Today's target is a phosphopantetheine-binding protein from Actinomycetes, and the sequence shown may be a single domain of it. Proteins of this family carry chemical cargo on a flexible phosphopantetheine arm.

Target sequence: MSDRITEESFVAAFSAALEEVTEEPLPPGFTLDSKFIDLDLDSMSRLEVITCLEDRLQQVIGDRMLGQSFTPRDLLDALNERSSGEKD

The binder is a nanobody, numbered sequentially along the chain shown.

Starting binder: QVQLQESGGGLVQAGGSLRLSCAGSGRILRYLFLAWFRQAPGKEREFVSSIIRYFNITVYRDSVKGRFTIARDNAANAVYLQMNSLKPEDTAVYYCAAMRIRKNLVYWGQGTQVTVSS

The predicted pose of the binder on its target:
């Protein structure tokens, strides 16, 4: 049995992480397919959101996974692909 | 709220080494940006070094480059400052900081005294 992260739980965690860092809600119209660069945040603030997201999901988002992810969906898919196919 | 506590300060002769540690009472994993600052008597608090969670990005004040090394250990919930080749001008109270960049909030530790005798 795999522990898949649902879109709903991911969006909740991402929104909570964003609000924790910025005290602002998810922008209207921002979706899982929107690019991280399109958040009105500098690069360090975007990384700060990712650090909070990692903690809330209780997952490891490493440098490689983050560097290959341009949207929240890229992260979601990468996390779920790792869970289903990753072995020690 | 994170509570930071420094340790490892003391008196050392010039050329010597010290390792400072900063531990958090809360989870420092939520803070992308961890840093060391210092304040000498009669001077303003000044940046020494910083480290961020991703991509091994570290920054150093020019006067400490090559002598000081910052490291973050998320499993130990700690950040360290290895100080080598210490000079009398490094004498200061050293502070650990965790930062929320967007809100411009800084959580400071209590400070640890470093004294370098000639």
């Amino acid at each position: 049995m795999s522990d898949r992260i649902t879109e709903e739980s991911f969006v909740a965690a991402f929104s909570a992480a964003l609000e924790e860092v910025t005290e602002e809600p998810l922008p209207p119209g921002f979706t899982l397919d929107s690019k991280f660069i399109d958040l009105d945040l500098d690069s360090m603030s975007r990384l700060e959101v990712i650090t909070c997201l990692e903690d809330r999901l209780q997952q490891v988002i490493g440098d490689r996974m983050l560097g290959q992810s341009f949207t929240p969906r890229d992260l979601l898919d990468a996390l779920n692909e790792r869970s289903s196919g990753e072995k020690d | 709220q994170v509570q930071l506590q420094e340790s490892g300060g003391g008196l050392v002769q010039a050329g010597g080494s010290l390792r400072l540690s900063c531990a958090g009472s809360g989870r420092i994993l939520r803070y992308l940006f961890l840093a060391w600052f210092r304040q000498a008597p009669g001077k303003e608090r000044e940046f020494v070094s910083s480290i961020i969670r991703y991509f091994n990005i570290t920054v150093y004040r020019d006067s400490v480059k090559g002598r000081f090394t910052i490291a973050r250990d998320n499993a130990a919930n700690a950040v360290y400052l290895q100080m080598n080749s210490l000079k009398p001008e490094d004498t200061a109270v050293y502070y650990c900081a965790a930062m929320r960049i967007r809100k411009n909030l800084v959580y400071w530790g209590q400070g640890t005294q470093v004294t370098v005798s000639s």

The site is largely helical. It offers a greasy patch, including Met44, Leu47, Ile50 and Leu66, ringed by acids such as Glu20, Glu23, Glu48, Glu54 and Asp55. The starting nanobody met it with arginines and a lysine facing the acids, and with Leu32, Ile52, Tyr54, Phe55 and Ile101 against the greasy parts. All the structures and binding outcomes here were computed; none was measured.

Each round tested its edits on the best design so far, which I'll call the reference. Pause at each heading and make your guess.

## Round 1: Tyr54Ile and Ile101Glu

With these two edits together, the design ranked far lower than the reference in the predictions, so the reference stayed. Tyr54, in CDR2, had packed on the target's Ile50 and Leu66, and its side chain hydrogen-bonded to the backbone of Ile61. Ile101, in CDR3, had packed on Met44, while its backbone bonded to Glu48. The model found no reliable placement for the variant. Putting an acid near the target's Glu48 probably hurt, but the two edits can't be separated.

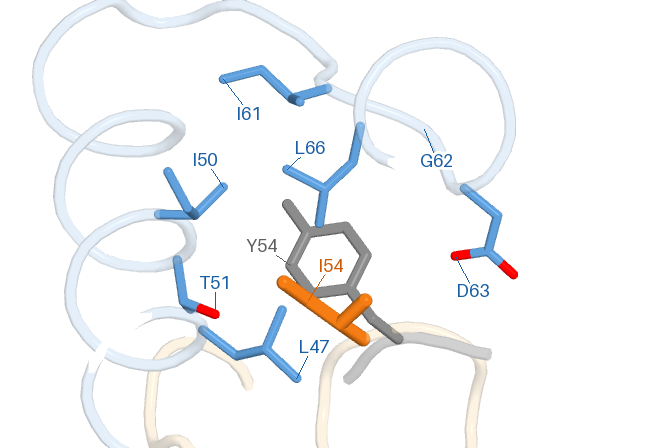
Tyr54Ile laid onto the earlier design's pose, with the old side chain in gray, the new one in orange, and target residues including Ile50, Ile61 and Leu66 in blue. Here and below, any dashes link polar atoms that lie close in one sampled model; the discussion ignores those that don't recur across predictions.

## Round 2: Tyr54Glu

This single edit was predicted to be strongly deleterious, and the reference was kept. The tyrosine's contacts with the target's Ile50, Leu66 and Ile61 were the ones at stake. Again the modelled complex was too uncertain to show what replaced them. A likely reason is that a charged side chain suits a greasy pocket poorly, especially with the target's acids nearby.

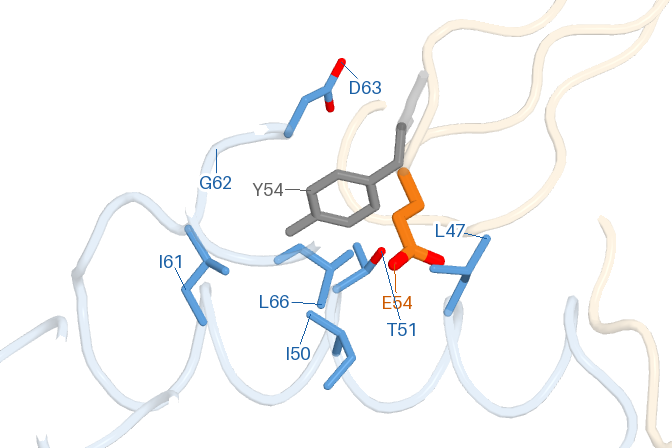
Tyr54Glu laid onto the earlier design's pose, near the target's Ile50, Ile61, Asp63 and Leu66.

## Round 3: Tyr54His

Histidine made a poorer predicted binder, by a plain margin, and the edit was dropped. It is aromatic, as tyrosine is, but smaller and more polar, which may have weakened the packing on the target's Ile50 and Leu66. That remains a guess, because this pose was not dependable either.

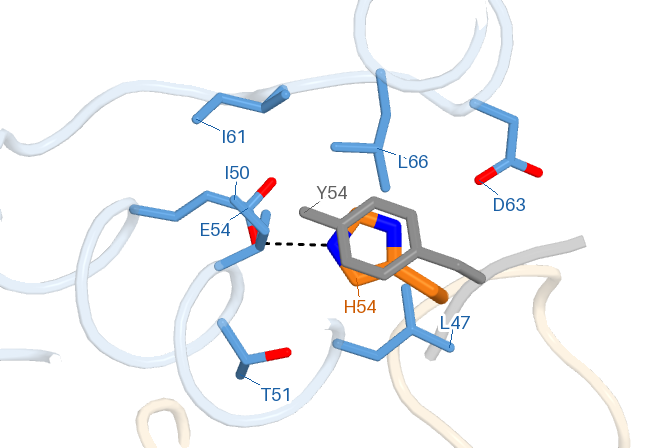
Tyr54His beside the target's Ile50, Glu54, Ile61 and Leu66.

## Round 4: Arg102Gly

Now to CDR3. This edit was predicted to be about neutral, so the reference did not change. Arg102 had packed on the target's Val21. Glycine gave that up, but its backbone hydrogen-bonded to Glu48. Elsewhere, Tyr54 lost its bond to the backbone of Ile61. The arginine's side chain apparently contributed little that the design could not do without.

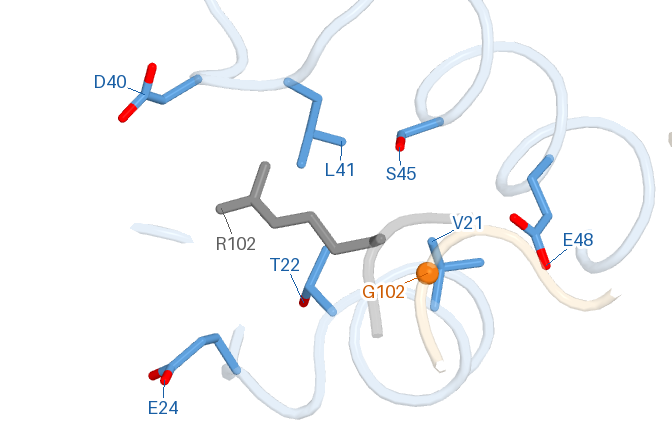
Arg102Gly near the target's Val21, Ser45 and Glu48.

## Round 5: Leu32Phe and Arg102Leu

This pair was predicted to be tolerated, with no clear gain, and was not carried forward. In CDR1, Phe32 packed on the same target residues as Leu32 had: Met44, Leu47 and Glu48. Leu102 moved its packing from Val21 to Thr22 and gained a backbone bond to Glu48. Lys103 picked up contacts with Thr22, while Ile52 lost Met44 and Phe55 lost Leu66. Gains and losses may simply have balanced.

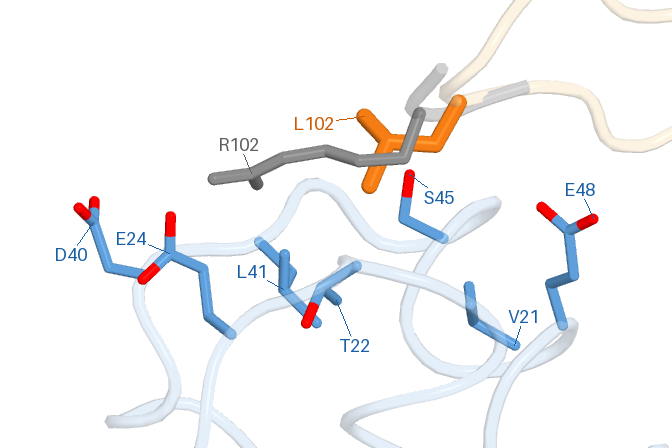
Arg102Leu near the target's Val21, Thr22 and Glu48.

## Round 6: Asn56Ile and Ile101Val

These edits left the predicted ranking about level, and the reference stood. Residue 56, in CDR2, only grazed the target's Asp63 before and after. Val101 kept the backbone bond to Glu48 but lost the packing on Met44. Valine is a slightly smaller greasy side chain, so a mild effect is unsurprising.

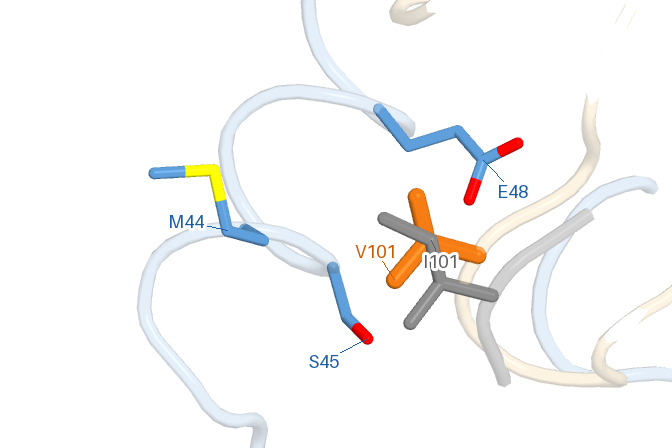
Ile101Val beside the target's Met44, Ser45 and Glu48.

## Round 7: Lys103Arg

This edit was predicted to be highly beneficial, and the design became the new reference. Lys103, in CDR3, had packed on the target's Glu23 and formed a salt bridge with it. Arg103 kept both, added packing on Val21, and hydrogen-bonded to the backbone of Glu20. Arginine keeps the positive charge and has more hydrogen-bonding capacity, which probably helped at this acidic edge.

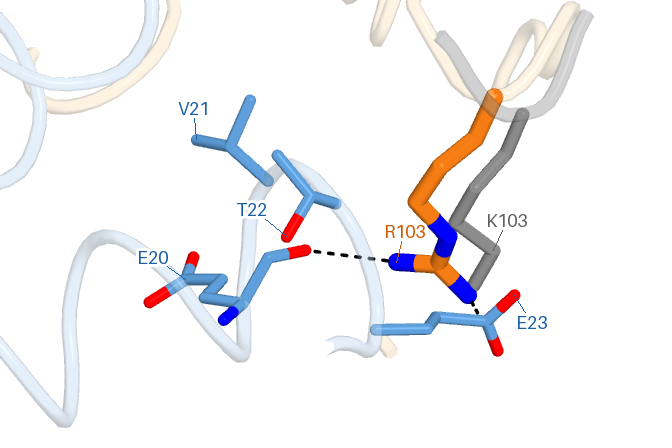
Lys103Arg among the target's Glu20, Val21, Thr22 and Glu23.

## Round 8: Tyr54Trp

On the Arg103 reference, this edit came out predicted neutral and was not kept. Trp54 reached more of the target than tyrosine had, packing on Leu47, Ile50, Glu54, Ile61, Gly62 and Leu66 and hydrogen-bonding to Thr51. In exchange, the design lost Tyr54's packing on Asp63 and bond to the backbone of Ile61, along with Arg53's bond to that same backbone. A longer contact list did not mean a higher rank.

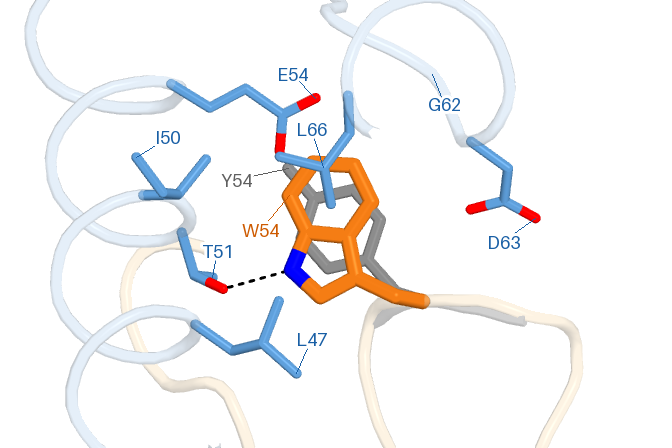
Tyr54Trp against the target's Leu47, Ile50, Thr51 and Leu66.

## Round 9: Ile52Val, Tyr54Trp and Arg102Tyr

The three edits together ranked about even with the reference, which again stayed put. Residue 52 had no steady target contact either way. Trp54 made the same contacts as in the previous round. Tyr102 held on to Val21, Thr22, Ser45 and the backbone bond to Glu48, and added packing on Leu41. So tyrosine at 102 was at least tolerated in this combination.

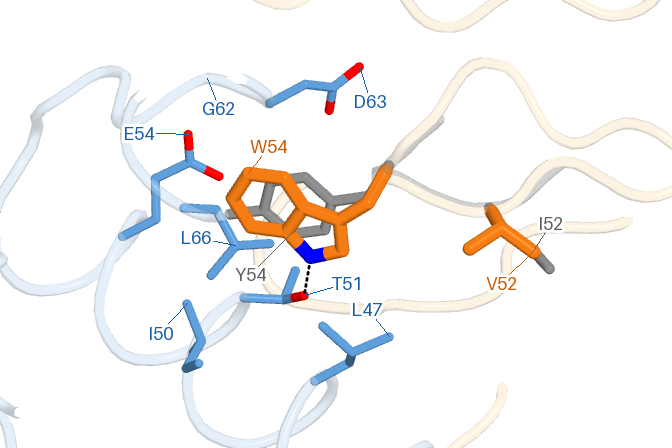
Tyr54Trp, shown with Ile52Val, near the target's Leu47, Ile50, Thr51 and Leu66.

## Round 10: Arg100Lys and Arg102Tyr

This pair was predicted to be badly damaging, and the reference was retained. Arg100, in CDR3, had formed a salt bridge with the target's Glu20, whereas Lys100 came only loosely near Glu20 and Glu48. Tyr102 now bonded to Glu20 but lost Thr22, Ser45 and its backbone bond to Glu48. Arg30's salt bridge with Glu20 went too. The weaker ionic contact may have contributed, but the pair doesn't show which edit mattered.

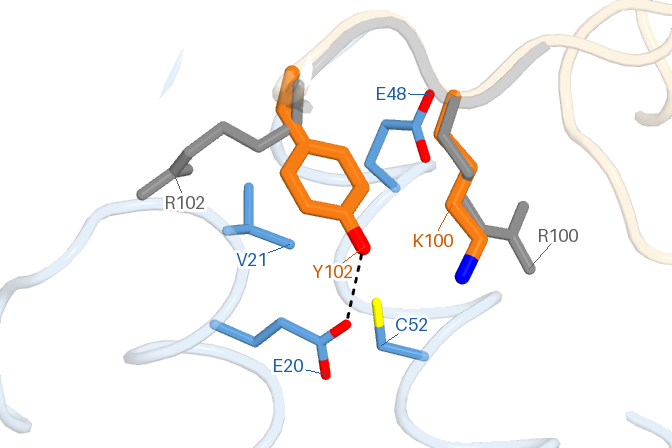
Arg102Tyr and Arg100Lys, with the old binder laid onto the new pose, near the target's Glu20, Val21 and Glu48.

## Round 11: Arg103Phe

Phenylalanine gave a poorer predicted binder, and Arg103 remained. Phe103 still packed on the target's Val21 and Glu23, but the salt bridge with Glu23 and the bond to the backbone of Glu20 were gone. Losing the positive charge beside an acid is the likely cost.

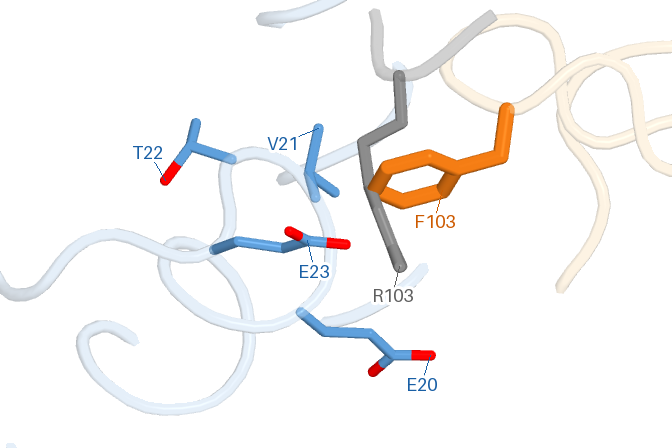
Arg103Phe among the target's Glu20, Val21 and Glu23.

## Round 12: Phe33Val and Tyr54Trp

This combination was predicted to be advantageous, and both edits joined Arg103 in the new reference. Phe33, in CDR1, had packed on the target's Met44; Val33 made no steady contact. Trp54 took up the same contacts as before. Since Tyr54Trp alone had been neutral on this very background, the gain seems to depend on Phe33Val, by itself or in partnership. The contacts don't show why.

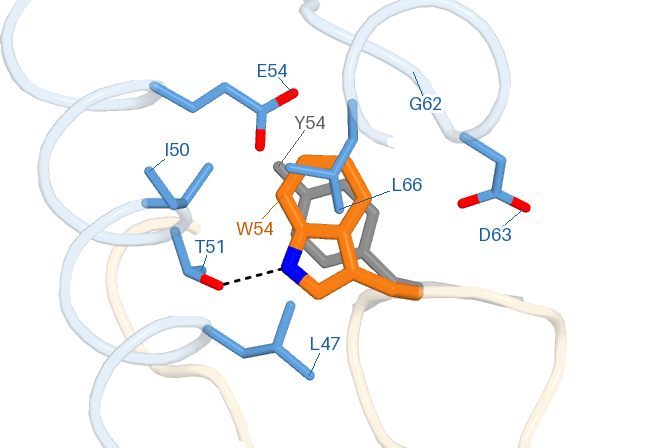
Tyr54Trp near the target's Leu47, Ile50, Thr51 and Leu66.

## Round 13: Leu32Val and Arg103Tyr

Together these ranked far lower in the predictions, and neither was adopted. Val32 kept the target's Leu47 and Glu48 but lost Met44. Tyr103 packed on Thr22 and Glu23 and bonded to the backbone of Thr22, yet had no charge with which to hold Glu23. That loss is a plausible factor, though the smaller side chain at 32 may share the blame.

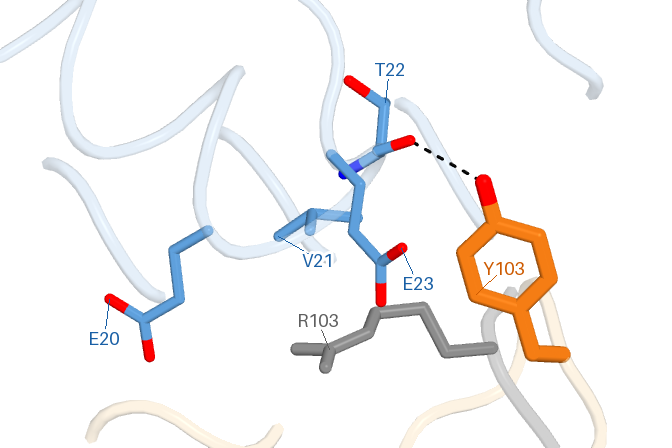
Arg103Tyr among the target's Glu20, Val21, Thr22 and Glu23.

## Round 14: Trp54His

The prediction for this edit was severely deleterious, and Trp54 stayed. Histidine exchanged all the tryptophan's packing for hydrogen bonds to the target's Glu54 and Asp63. Here too, a smaller, more polar ring probably could not make up for the lost greasy contact.

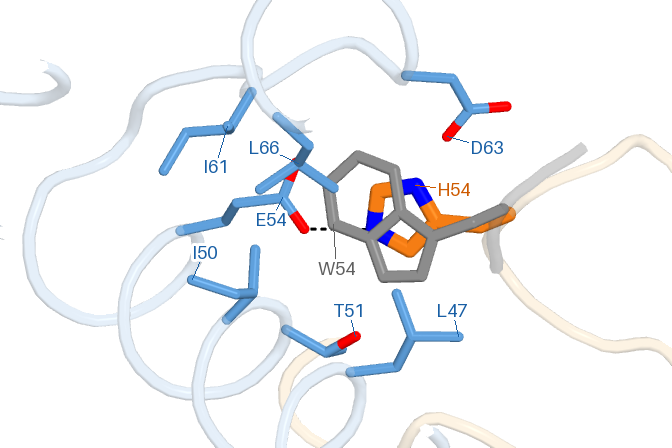
Trp54His near the target's Leu47, Ile50, Glu54 and Asp63.

## Round 15: Asn56Gly, Arg100Lys and Arg102Tyr

This trio was a better predicted binder, and all three edits entered the reference. Gly56 only brushed the target's Asp63. Lys100 gave up the salt bridge with Glu20, while Tyr102 kept its earlier contacts and added Leu41. Arg103 lost its packing on Val21. The same changes at 100 and 102 had failed badly in round 10, on a reference with Phe33 and Tyr54. Background, Asn56Gly or both could account for the reversal; the contacts don't settle it.

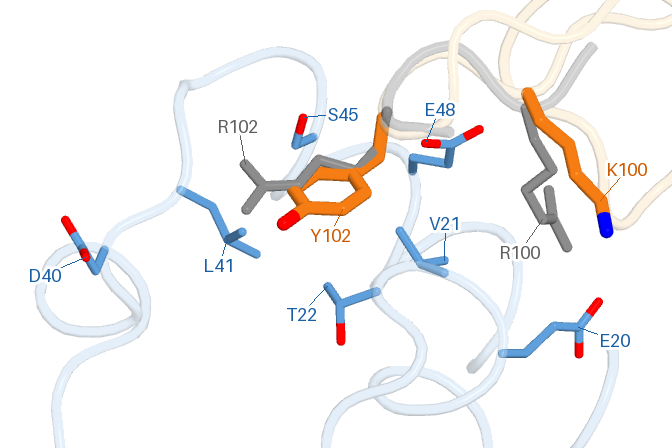
Arg102Tyr and Arg100Lys near the target's Glu20, Leu41, Ser45 and Glu48.

## Round 16: Arg103Met

This edit ranked far below the reference in the predictions and was set aside. Arg103 had packed on the target's Glu23 and paired with its charge; Met103 had no steady contact at all. Arg30 also lost its salt bridge with Glu20, though Trp54 gained contacts with Thr51, Ile61 and Asp63. Methionine is long but uncharged, so the missing charge is the likeliest reason.

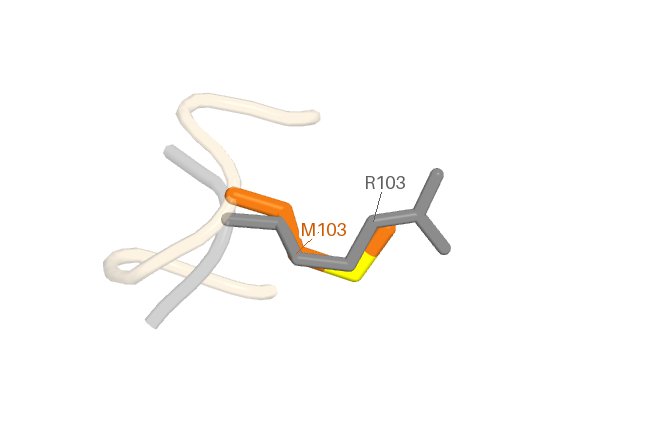
Arg103Met, with the old binder laid onto the new pose and no target residue close enough to be drawn.

## Round 17: Ile101Arg

Arginine here was predicted to be highly damaging, and Ile101 stayed. The new side chain did find partners: a salt bridge with the target's Asp42, packing on Met44 and a hydrogen bond to Ser45. The backbone bond to Glu48 survived. But Arg27 lost its salt bridge with Asp55, and Arg30 lost its own with Glu20. Perhaps a large charged side chain fitted poorly where a greasy one had been.

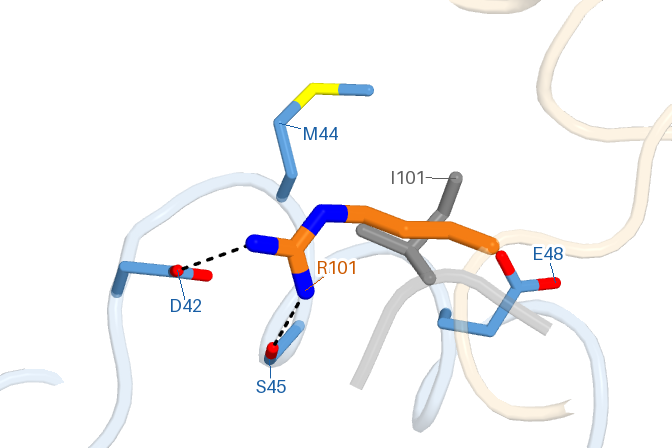
Ile101Arg near the target's Asp42, Met44, Ser45 and Glu48.

## Round 18: Arg103Ala

Alanine was a far poorer predicted binder, and the reference held. Ala103 touched nothing on the target, so both the packing and the salt bridge with Glu23 vanished. The salt bridges from Arg27 to Asp55 and from Arg30 to Glu20 disappeared as well. A short, uncharged side chain probably cannot do arginine's job here.

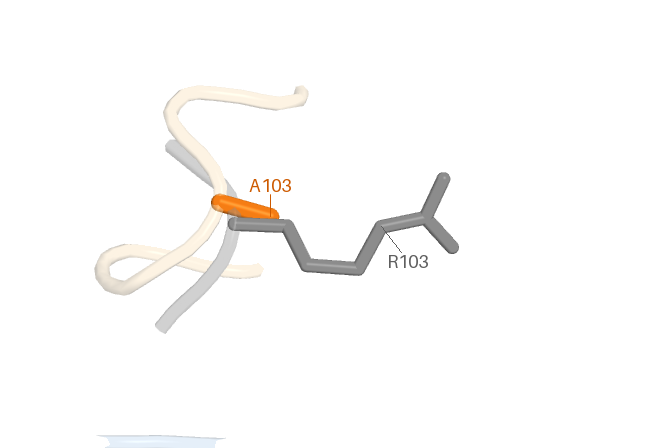
Arg103Ala, with the old binder laid onto the new pose and no target residue close enough to be drawn.

## The design that came through

The best design was the one from round 15. It carried Phe33Val, Tyr54Trp, Asn56Gly, Arg100Lys, Arg102Tyr and Lys103Arg, and it ranked far higher than the start in the predictions.

Final binder: QVQLQESGGGLVQAGGSLRLSCAGSGRILRYLVLAWFRQAPGKEREFVSSIIRWFGITVYRDSVKGRFTIARDNAANAVYLQMNSLKPEDTAVYYCAAMKIYRNLVYWGQGTQVTVSS

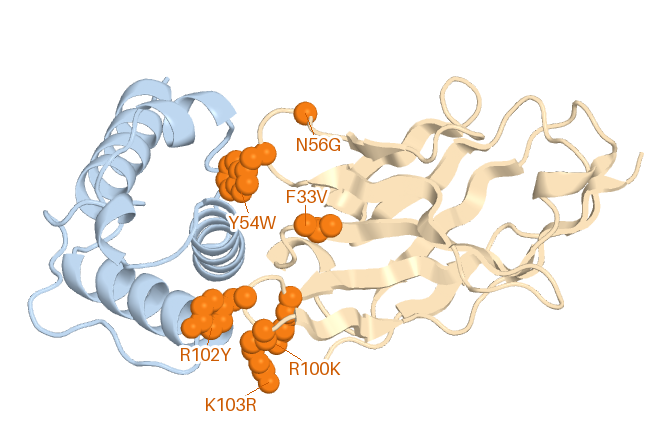
The whole final complex, with the target in pale blue, the binder in pale orange, and the side chains that differ from the start as orange spheres.

## What this target wants from a binder

The predictions favored arginine at 103, facing the target's Glu23. Lysine was much weaker, and every uncharged replacement tried there lost ground, though tyrosine was tested only alongside Leu32Val.

Position 54 favored a large aromatic side chain over the greasy patch around Ile50 and Leu66. Tyrosine and tryptophan both served; histidine and glutamate did not. Isoleucine failed only in company with Ile101Glu, so its own effect is unknown.

Position 101 favored a greasy side chain. Valine was tolerated alongside Asn56Ile, arginine was not, and glutamate was tried only in a losing pair.

Position 102 was permissive but sensitive to its surroundings: glycine was neutral, and tyrosine did well or badly depending on its company. Lysine at 100 was equally dependent on context. The benefit linked to Phe33Val and any effect of Asn56Gly remain unexplained.

In the final model, Arg27, Arg30 and Arg53 paired with the target's acids, while Leu32 and Phe55 covered greasy surface. Arg27, Arg30, Arg53 and Phe55 were never edited, so their importance is inferred from contacts alone. The predictions favor keeping positive charge opposite the acids and greasy bulk over the patch, and avoiding acidic side chains at 54. They also suggest not judging a design by the length of its contact list.